# Reading the interface between gastrotropin and a minibinder

The surface of gastrotropin covered by this binder runs from a pair of helices, rich in nonpolar side chains, across strands and loops where aromatic and aliphatic residues mix with polar and charged ones. The binder is a 63-residue miniprotein with four helices. All structures here come from modelling, and every effect on binding is predicted from them rather than measured.

Target sequence: MAFTGKYEIESEKNYDEFMKRLALPSDAIDKARNLKIISEVKQDGQNFTWSQQYPGGHSITNTFTIGKECDIETIGGKKFKATVQMEGGKVVVNSPNYHHTAEIVDGKLVEVSTVGGVTYERVSKKLA

Starting binder sequence: SDEQRRVVIEVLEEIARKTKNPKIREAAERLIEKVKKAKDPSPYVFILFFYPKLYYYLYYYSN

Here is the predicted structure of the unmutated complex.
């Protein structure tokens, strides 16, 4: 409910440093920087449907339940298991070397990812 | 986990097969080796889930 909405990315912090930590090619990093990604979230209690929509009509949709191990689908149709938590109103994913949070701040979707001490932030505005 | 590592490598291998850009193919192959040697592959797999636009670009638009 609090997360339900359609969001378009409007700003990022540390995009370059974050992507370089993952050893991705600089040309691809540059070309992907300005892709407009729309996130559509439906929250029904602890059940989330989270879609990411890309130019060209492609999308990835994942359904998960807070606290329950779920299959997460990646681009290319591959799946891995993960458990998503809720902490203080934040959607949280933790592993030894990766931390991700999502929260609503003033109606905007704010996502923060940390890898190896490098923190990336993405802010998305809510669409009408 | 071994599942996380497999998933990332499979995506990168598909990108390397599909791309017509030799620089992207070479970079994907280098990244596959990094993931194979990484003690913890989780950052790579969760980026596929939370911030996949770079992989999306490589997967669909690198031709």
């Amino acid at each position: 409910m609090a997360f339900t909405g359609k969001y378009e990315i409007e700003s990022e912090k540390n995009y370059d440093e974050f992507m370089k930590r993952l050893a991705l090619p600089s040309d691809a990093i540059d070309k992907a920087r300005n892709l407009k990604i729309i996130s559509e979230v439906k929250q029904d209690g602890q059940n989330f449907t989270w879609s990411q929509q890309y130019p060209g009509g492609h999308s990835i949709t994942n359904t998960f339940t807070i606290g329950k191990e779920c299959d997460i689908e990646t681009i290319g149709g591959k799946k891995f298991k993960a458990t998503v938590q809720m902490e203080g109103g934040k959607v949280v994913v933790n592993s030894p070397n990766y931390h991700h949070t999502a929260e609503i701040v003033d109606g905007k979707l704010v996502e923060v990812s940390t890898v190896g001490g490098v923190t990336y932030e993405r802010v998305s505005k809510k669409l009408a | 986990s071994d599942e996380q590592r497999r998933v990332v490598i499979e995506v990168l291998e598909e990108i390397a097969r599909k791309t017509k850009n030799p620089k992207i193919r070479e970079a994907a192959e280098r990244l596959i080796e990094k993931v194979k040697k990484a003690k913890d592959p989780s950052p790579y797999v969760f980026i596929l889930f939370f911030y996949p636009k770079l992989y999306y670009y490589l997967y669909y638009y690198s031709n």

The binder's third and fourth helices and the loop between them make most of the contacts, while its first two helices touch the edges of the site. Each step makes one or more substitutions in the working design, the best binder so far.

## Beside the target's helices

What happens with leucine in place of Tyr61, in the binder's fourth helix?

Predicted binding is about the same, and the starting sequence remains the working design. The tyrosine has no stable partner, whereas leucine reaches target Leu35. Elsewhere, binder Leu31 loses touch with target Ala23.

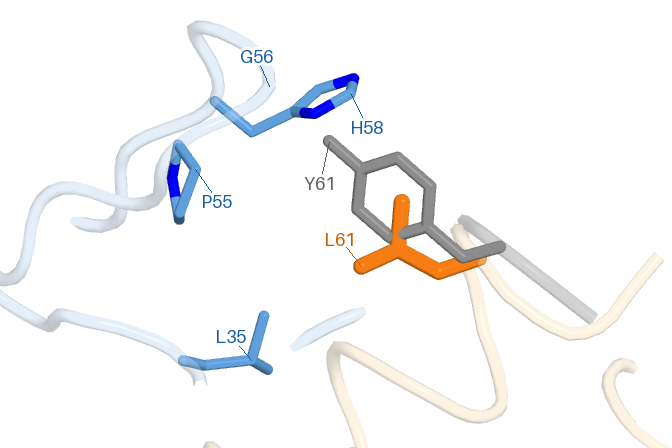
Leucine (orange) in place of binder Tyr61 (gray), with target Leu35, Pro55, Gly56 and His58 (blue). Only one of the repeated predictions is pictured each time, with dashes for its possible hydrogen bonds; the description keeps to bonds found in a majority of the models.

How does the design fare with phenylalanine in place of Ile47, in the third helix, and aspartate in place of Lys53, in the fourth?

It scores about level with the working design, so neither is kept. Phenylalanine trades target Tyr98 for Met19 and Leu24. Aspartate gives up the lysine's salt bridge to target Glu12 and much of its packing, but pairs with target Arg122. Having both charges nearby may let the target accommodate either residue.

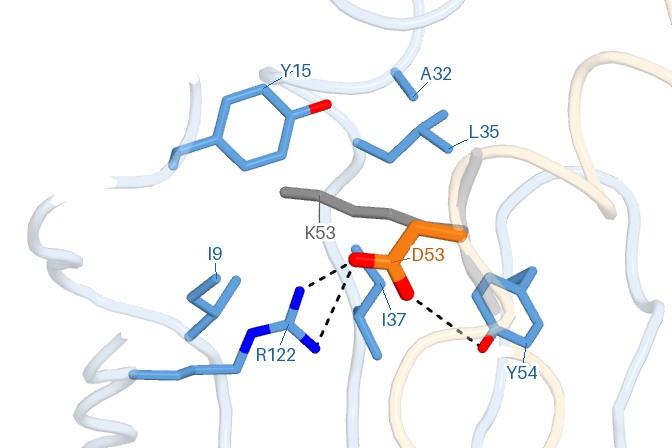
Aspartate in place of binder Lys53, with target residues including Tyr15, Ile37 and Arg122.

What does leucine in place of Ile47 do by itself?

The modelled interface is no better or worse, and isoleucine stays. Leucine, its equally nonpolar isomer, still meets target Phe18, Leu22 and Tyr98 and adds Val115, while other contacts come and go.

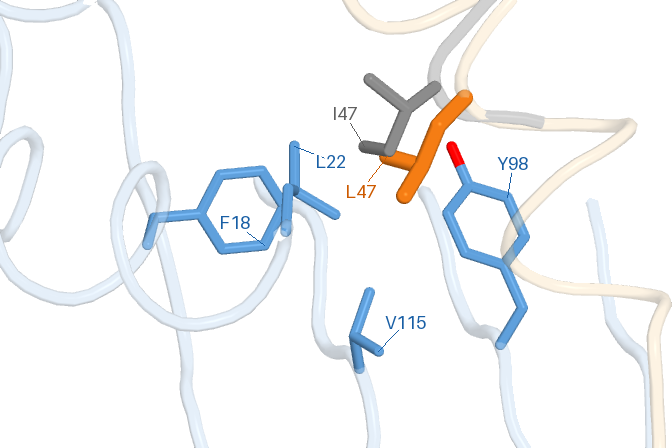
Leucine in place of binder Ile47, with target Phe18, Leu22, Tyr98 and Val115.

And what of a charged side chain, arginine in place of Ile47?

Expected binding again hardly changes, and the working design stands. Arginine loses target Tyr98 but lies against Phe18 and Leu22, perhaps using its hydrocarbon stem. Every residue tried here keeps those partners, which may explain the tolerance.

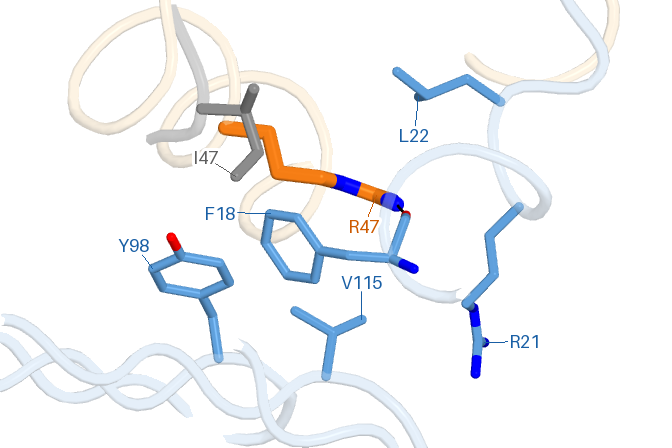
Arginine in place of binder Ile47, with target Phe18, Arg21, Leu22, Tyr98 and Val115.

What follows from valine in place of Leu54, in the fourth helix?

This substitution is predicted to strengthen binding and enters the working design. Valine retains the leucine's contacts with target Leu24, Ala28, Ile29 and Ala32 and adds Tyr15 and Met19. A shorter side chain may let the binder settle closer to these helices. Farther away, binder Glu14 gains a salt bridge to target Lys78.

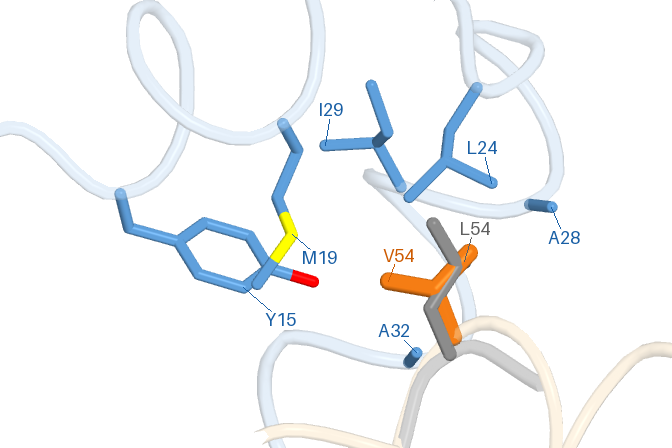
Valine in place of binder Leu54, with target Tyr15, Met19, Leu24, Ala28, Ile29 and Ala32.

## Around the rim of the site

How does the first helix respond to tryptophan in place of Val7 and tyrosine in place of Val11?

The variant is expected to be a weaker binder and is set aside. Val7 only grazes the target around Lys78 and Phe80, and Val11 rests against that same lysine. The larger rings may crowd this edge, but the variant cannot be placed reliably, so its contacts are unknown.

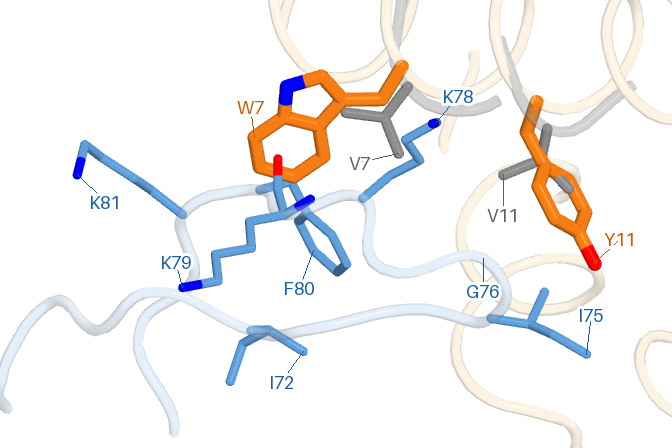
Tryptophan and tyrosine in place of binder Val7 and Val11, overlaid on the earlier pose near target Ile75, Lys78 and Phe80.

What comes of isoleucine in place of Pro43, in the third helix, with glutamate in place of Tyr57, in the fourth?

The pair is computed to be unfavorable and is dropped. In the working design, the proline touches target Asn97 and Val115, and the tyrosine lies along target Ala28 and Lys31. With no dependable model of the new complex, it is unclear what is lost or which substitution is responsible.

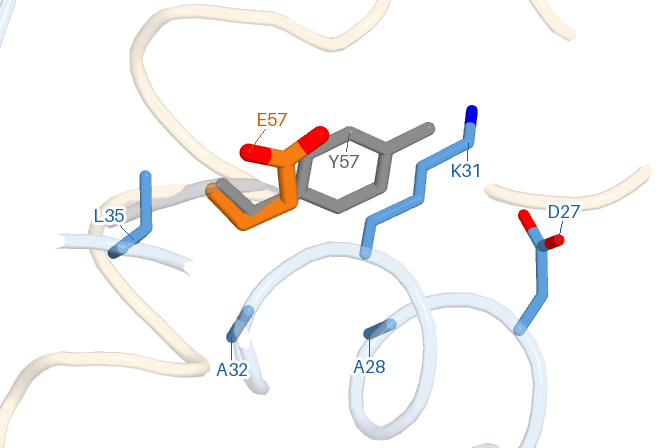
Glutamate in place of binder Tyr57, with target Asp27, Ala28, Lys31, Ala32 and Leu35.

What is the effect of valine in place of Asp40, in the loop before the third helix?

It is predicted to weaken binding greatly, so aspartate remains. Asp40 hydrogen-bonds to both the backbone and the side chain of target Asn97. Valine's side chain can make no such bonds, a likely cause of the loss, although the variant's position on the target is uncertain.

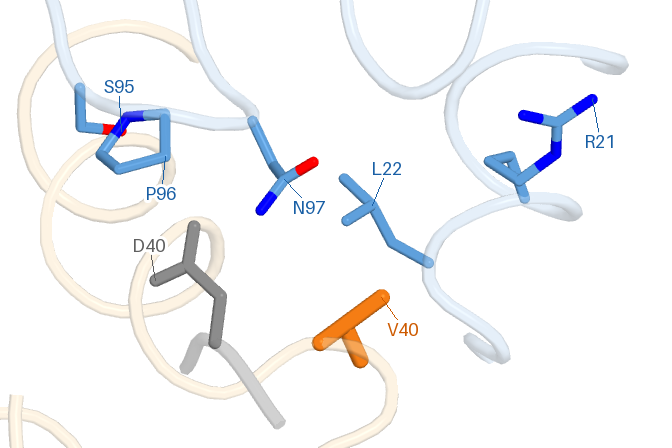
Valine in place of binder Asp40, overlaid on the earlier pose near target Ser95, Pro96 and Asn97.

## The strand surface and the binder's outer positions

Where do tryptophan in place of Phe49 and leucine in place of Phe50, both in the third helix, leave the design?

The modelled interface improves greatly, and both are carried forward. Tryptophan keeps target Ile72 and Phe80, leaves polar Asn62, and reaches Ala82, Val84 and Val93. Leucine stays against target Tyr98 and His100 but gives up Val93 and a backbone hydrogen bond to Arg122. A larger ring with a smaller neighbor plausibly fits this nonpolar patch better, though neither can be credited alone.

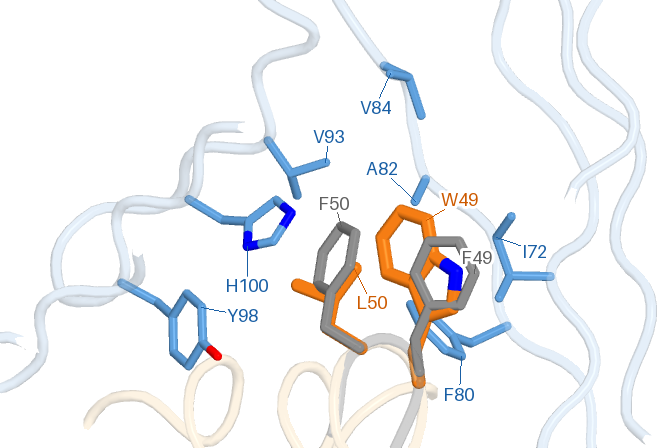
Tryptophan and leucine in place of binder Phe49 and Phe50, with target Ile72, Phe80, Ala82, Val84, Val93, Tyr98 and His100.

What happens with glycine in place of Lys37, in the second helix?

The substitution is computed to be roughly neutral and is not adopted. Neither residue holds a lasting contact with the target, so removing the side chain seems to cost the interface little.

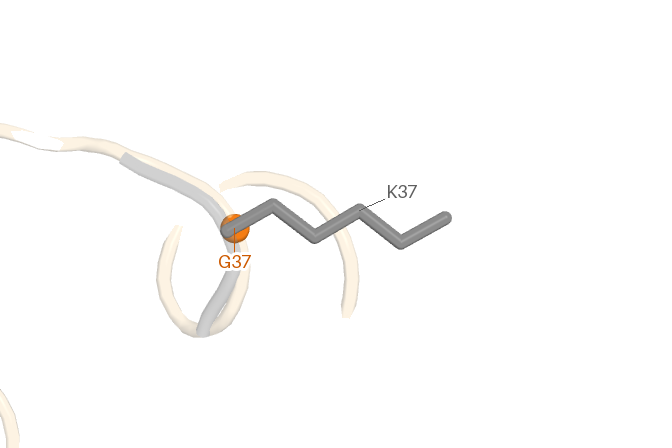
Glycine in place of binder Lys37, with no target residue near enough to show.

How does the design fare with glutamate in place of Tyr61, near the binder's C-terminus?

It scores above the working design and replaces it. The tyrosine only brushes target Pro55 and Gly56, and glutamate finds no consistent partner. Binder Tyr51 gains a contact with target Phe18, but the contacts offer no clear explanation.

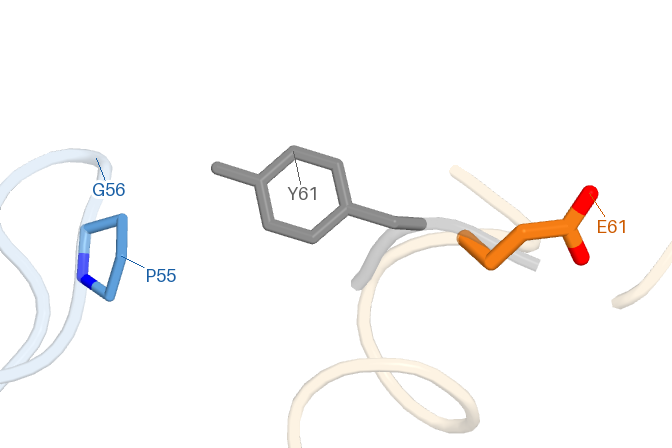
Glutamate in place of binder Tyr61, with target Pro55 and Gly56.

## The central loop and the helices around it

What results from leucine in place of Val11, arginine in place of Lys18, valine in place of Tyr51 and glutamine in place of Lys53?

This variant is expected to be a stronger binder, and all four join the working design. Glutamine exchanges the lysine's salt bridge for hydrogen bonds to target Glu12, Tyr120 and Arg122; as both donor and acceptor, its amide suits that mixed cluster. In the loop, valine keeps target Phe18 and Tyr120 but sheds the tyrosine's hydrogen bonds to target His100 and Ser113, possibly making room for the glutamine.

In the first helix, leucine meets target Lys78 more fully than valine does, while position 18 still has no regular partner. Binder Leu48 also gains a backbone-to-backbone hydrogen bond with target Ile75. The step does not separate these contributions.

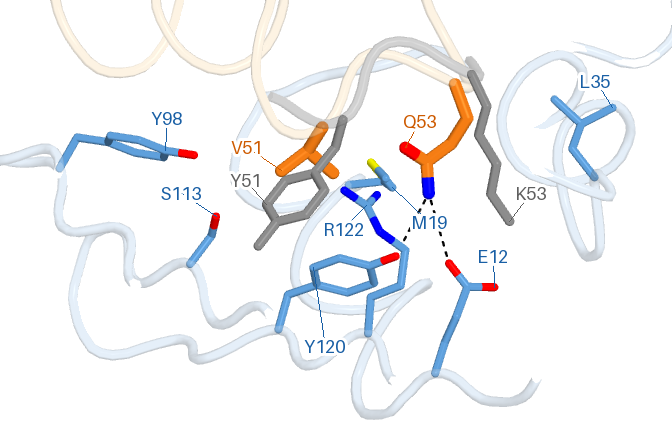
Glutamine and valine in place of binder Lys53 and Tyr51, with target residues including Glu12, Ser113, Tyr120 and Arg122.

What does phenylalanine in place of Tyr57 do in the fourth helix?

The modelled interface deteriorates, and tyrosine is retained. Without its hydroxyl, the ring still touches target Lys31 but no longer Ala28. That lost contact may matter, although no hydrogen bond to the target accounts for the preference.

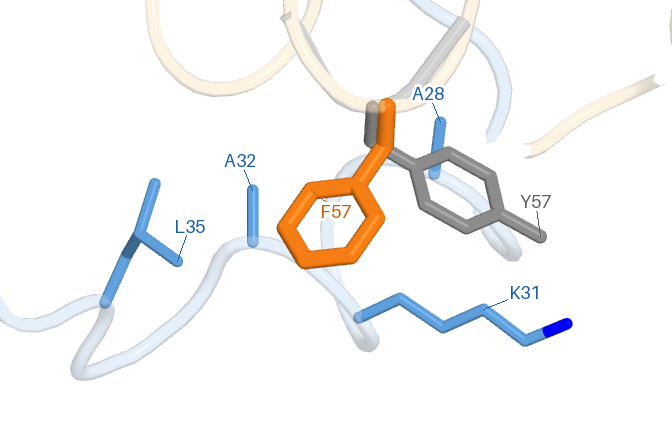
Phenylalanine in place of binder Tyr57, with target Ala28, Lys31, Ala32 and Leu35.

What follows from alanine in place of Leu31, phenylalanine in place of Pro43, leucine in place of Pro52 and tryptophan in place of Gln53?

The combination scores far below the working design and is discarded. It yields no trustworthy bound arrangement, so only the old contacts are available. Leu31 meets target Ala23 and Leu24; binder Pro43 meets target Asn97, Tyr98 and Val115; and binder Pro52 meets target Tyr54, Ile60 and Ile75. Bulky tryptophan probably cannot reproduce the glutamine's hydrogen bonds, but any of the four could contribute.

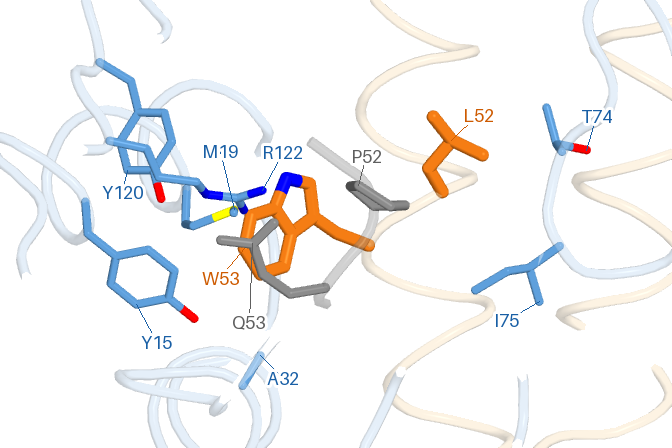
Tryptophan and leucine in place of binder Gln53 and Pro52, with target residues including Tyr15, Ile75, Tyr120 and Arg122.

How do phenylalanine in place of Leu11, tyrosine in place of Leu31, and isoleucine in place of both Leu50 and Leu58 act together?

They are computed to be strongly unfavorable, and none is kept. The isoleucines preserve the leucines' partners, phenylalanine adds target Ile75 and Gly76, and tyrosine adds a hydrogen bond to the backbone of target Leu22. However, binder Gln53 loses its bond to target Glu12 and its contact with Tyr15, and binder Tyr44 parts from target Leu22. Extra bulk at the edges may disturb the central fit.

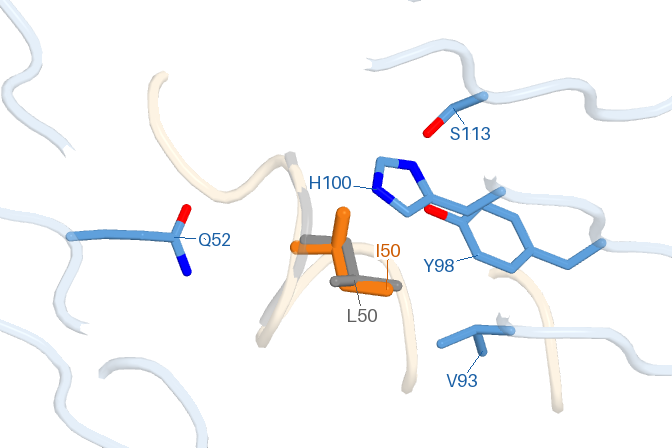
Isoleucine in place of binder Leu50, with target Gln52, Val93, Tyr98, His100 and Ser113.

What comes of isoleucine in place of Val45, leucine in place of Ile47, and phenylalanine in place of both Leu50 and Tyr56?

The set is predicted to weaken binding sharply, leaving the working design as it is. Position 45 still touches target Phe80, but binder positions 43, 47 and 50 all lose target Tyr98. Phe56 also lacks the tyrosine's hydrogen bond to the backbone of target Gly56. Either loss could matter. Leucine at 47 is neutral alone in an earlier design, which suggests that the other substitutions or the changed context are responsible.

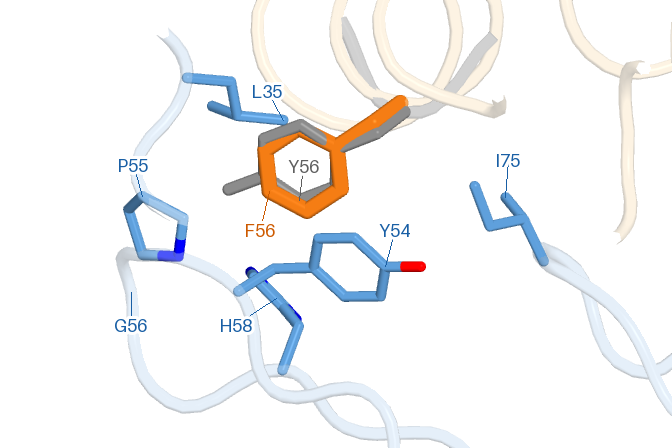
Phenylalanine in place of binder Tyr56, with target Leu35, Tyr54, Pro55, Gly56, His58 and Ile75.

What is the effect of tyrosine in place of Lys34, in the second helix, with lysine in place of Leu48, in the third?

The variant is expected to be a much weaker binder and is not taken up. Lys34 touches target Ala23, while binder Leu48 nestles against target Thr74 and Ile75 and bonds to the latter's backbone. Burying a charge there could be costly, but the new complex is too uncertain to interpret, and neither substitution is tested alone.

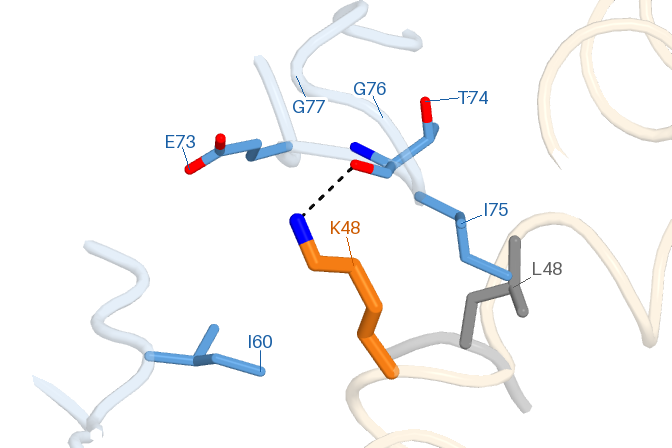
Lysine in place of binder Leu48, with target residues including Ile60, Thr74 and Ile75.

## The interface as a whole

The best design overall carries Leu11, Arg18, Trp49, Leu50, Val51, Gln53, Val54 and Glu61, and is predicted to bind far more strongly than the starting binder.

Final binder sequence: SDEQRRVVIELLEEIARRTKNPKIREAAERLIEKVKKAKDPSPYVFILWLVPQVYYYLYYESN

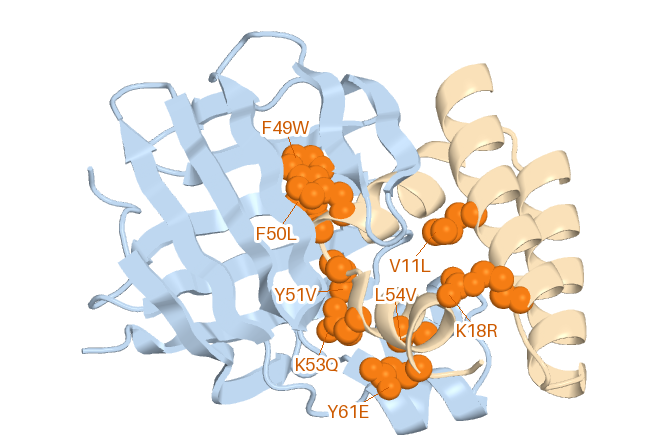
The whole final complex, with gastrotropin pale blue, the binder pale orange and side chains that differ from the start as orange spheres.

The predictions favor a nonpolar center with well-matched side-chain sizes. The largest gain pairs a big aromatic at binder position 49 with leucine at 50, against target Ile72, Phe80, Val93, Tyr98 and His100. Binder Phe46 and Leu48 extend this packing, and compact valine at 54 suits the target's helices. Position 47 is more permissive, accepting several side chains that reach target Phe18 and Leu22.

Among polar features, the predictions favor aspartate at binder position 40, bonded to target Asn97, and tyrosine over phenylalanine at 57. Glutamine at 53 beside a small residue at 51, and the hydrogen-bonding tyrosine at 56, are supported only by grouped substitutions. Glutamate at 61 is favored without an evident partner.

The modelled outcomes argue against valine at 40 and against combinations that put large rings on the first helix, replace the prolines at 43 and 52, or bring a charge to 48. Added contacts at the rim are no assurance of better predicted binding, especially when central hydrogen bonds are lost along the way.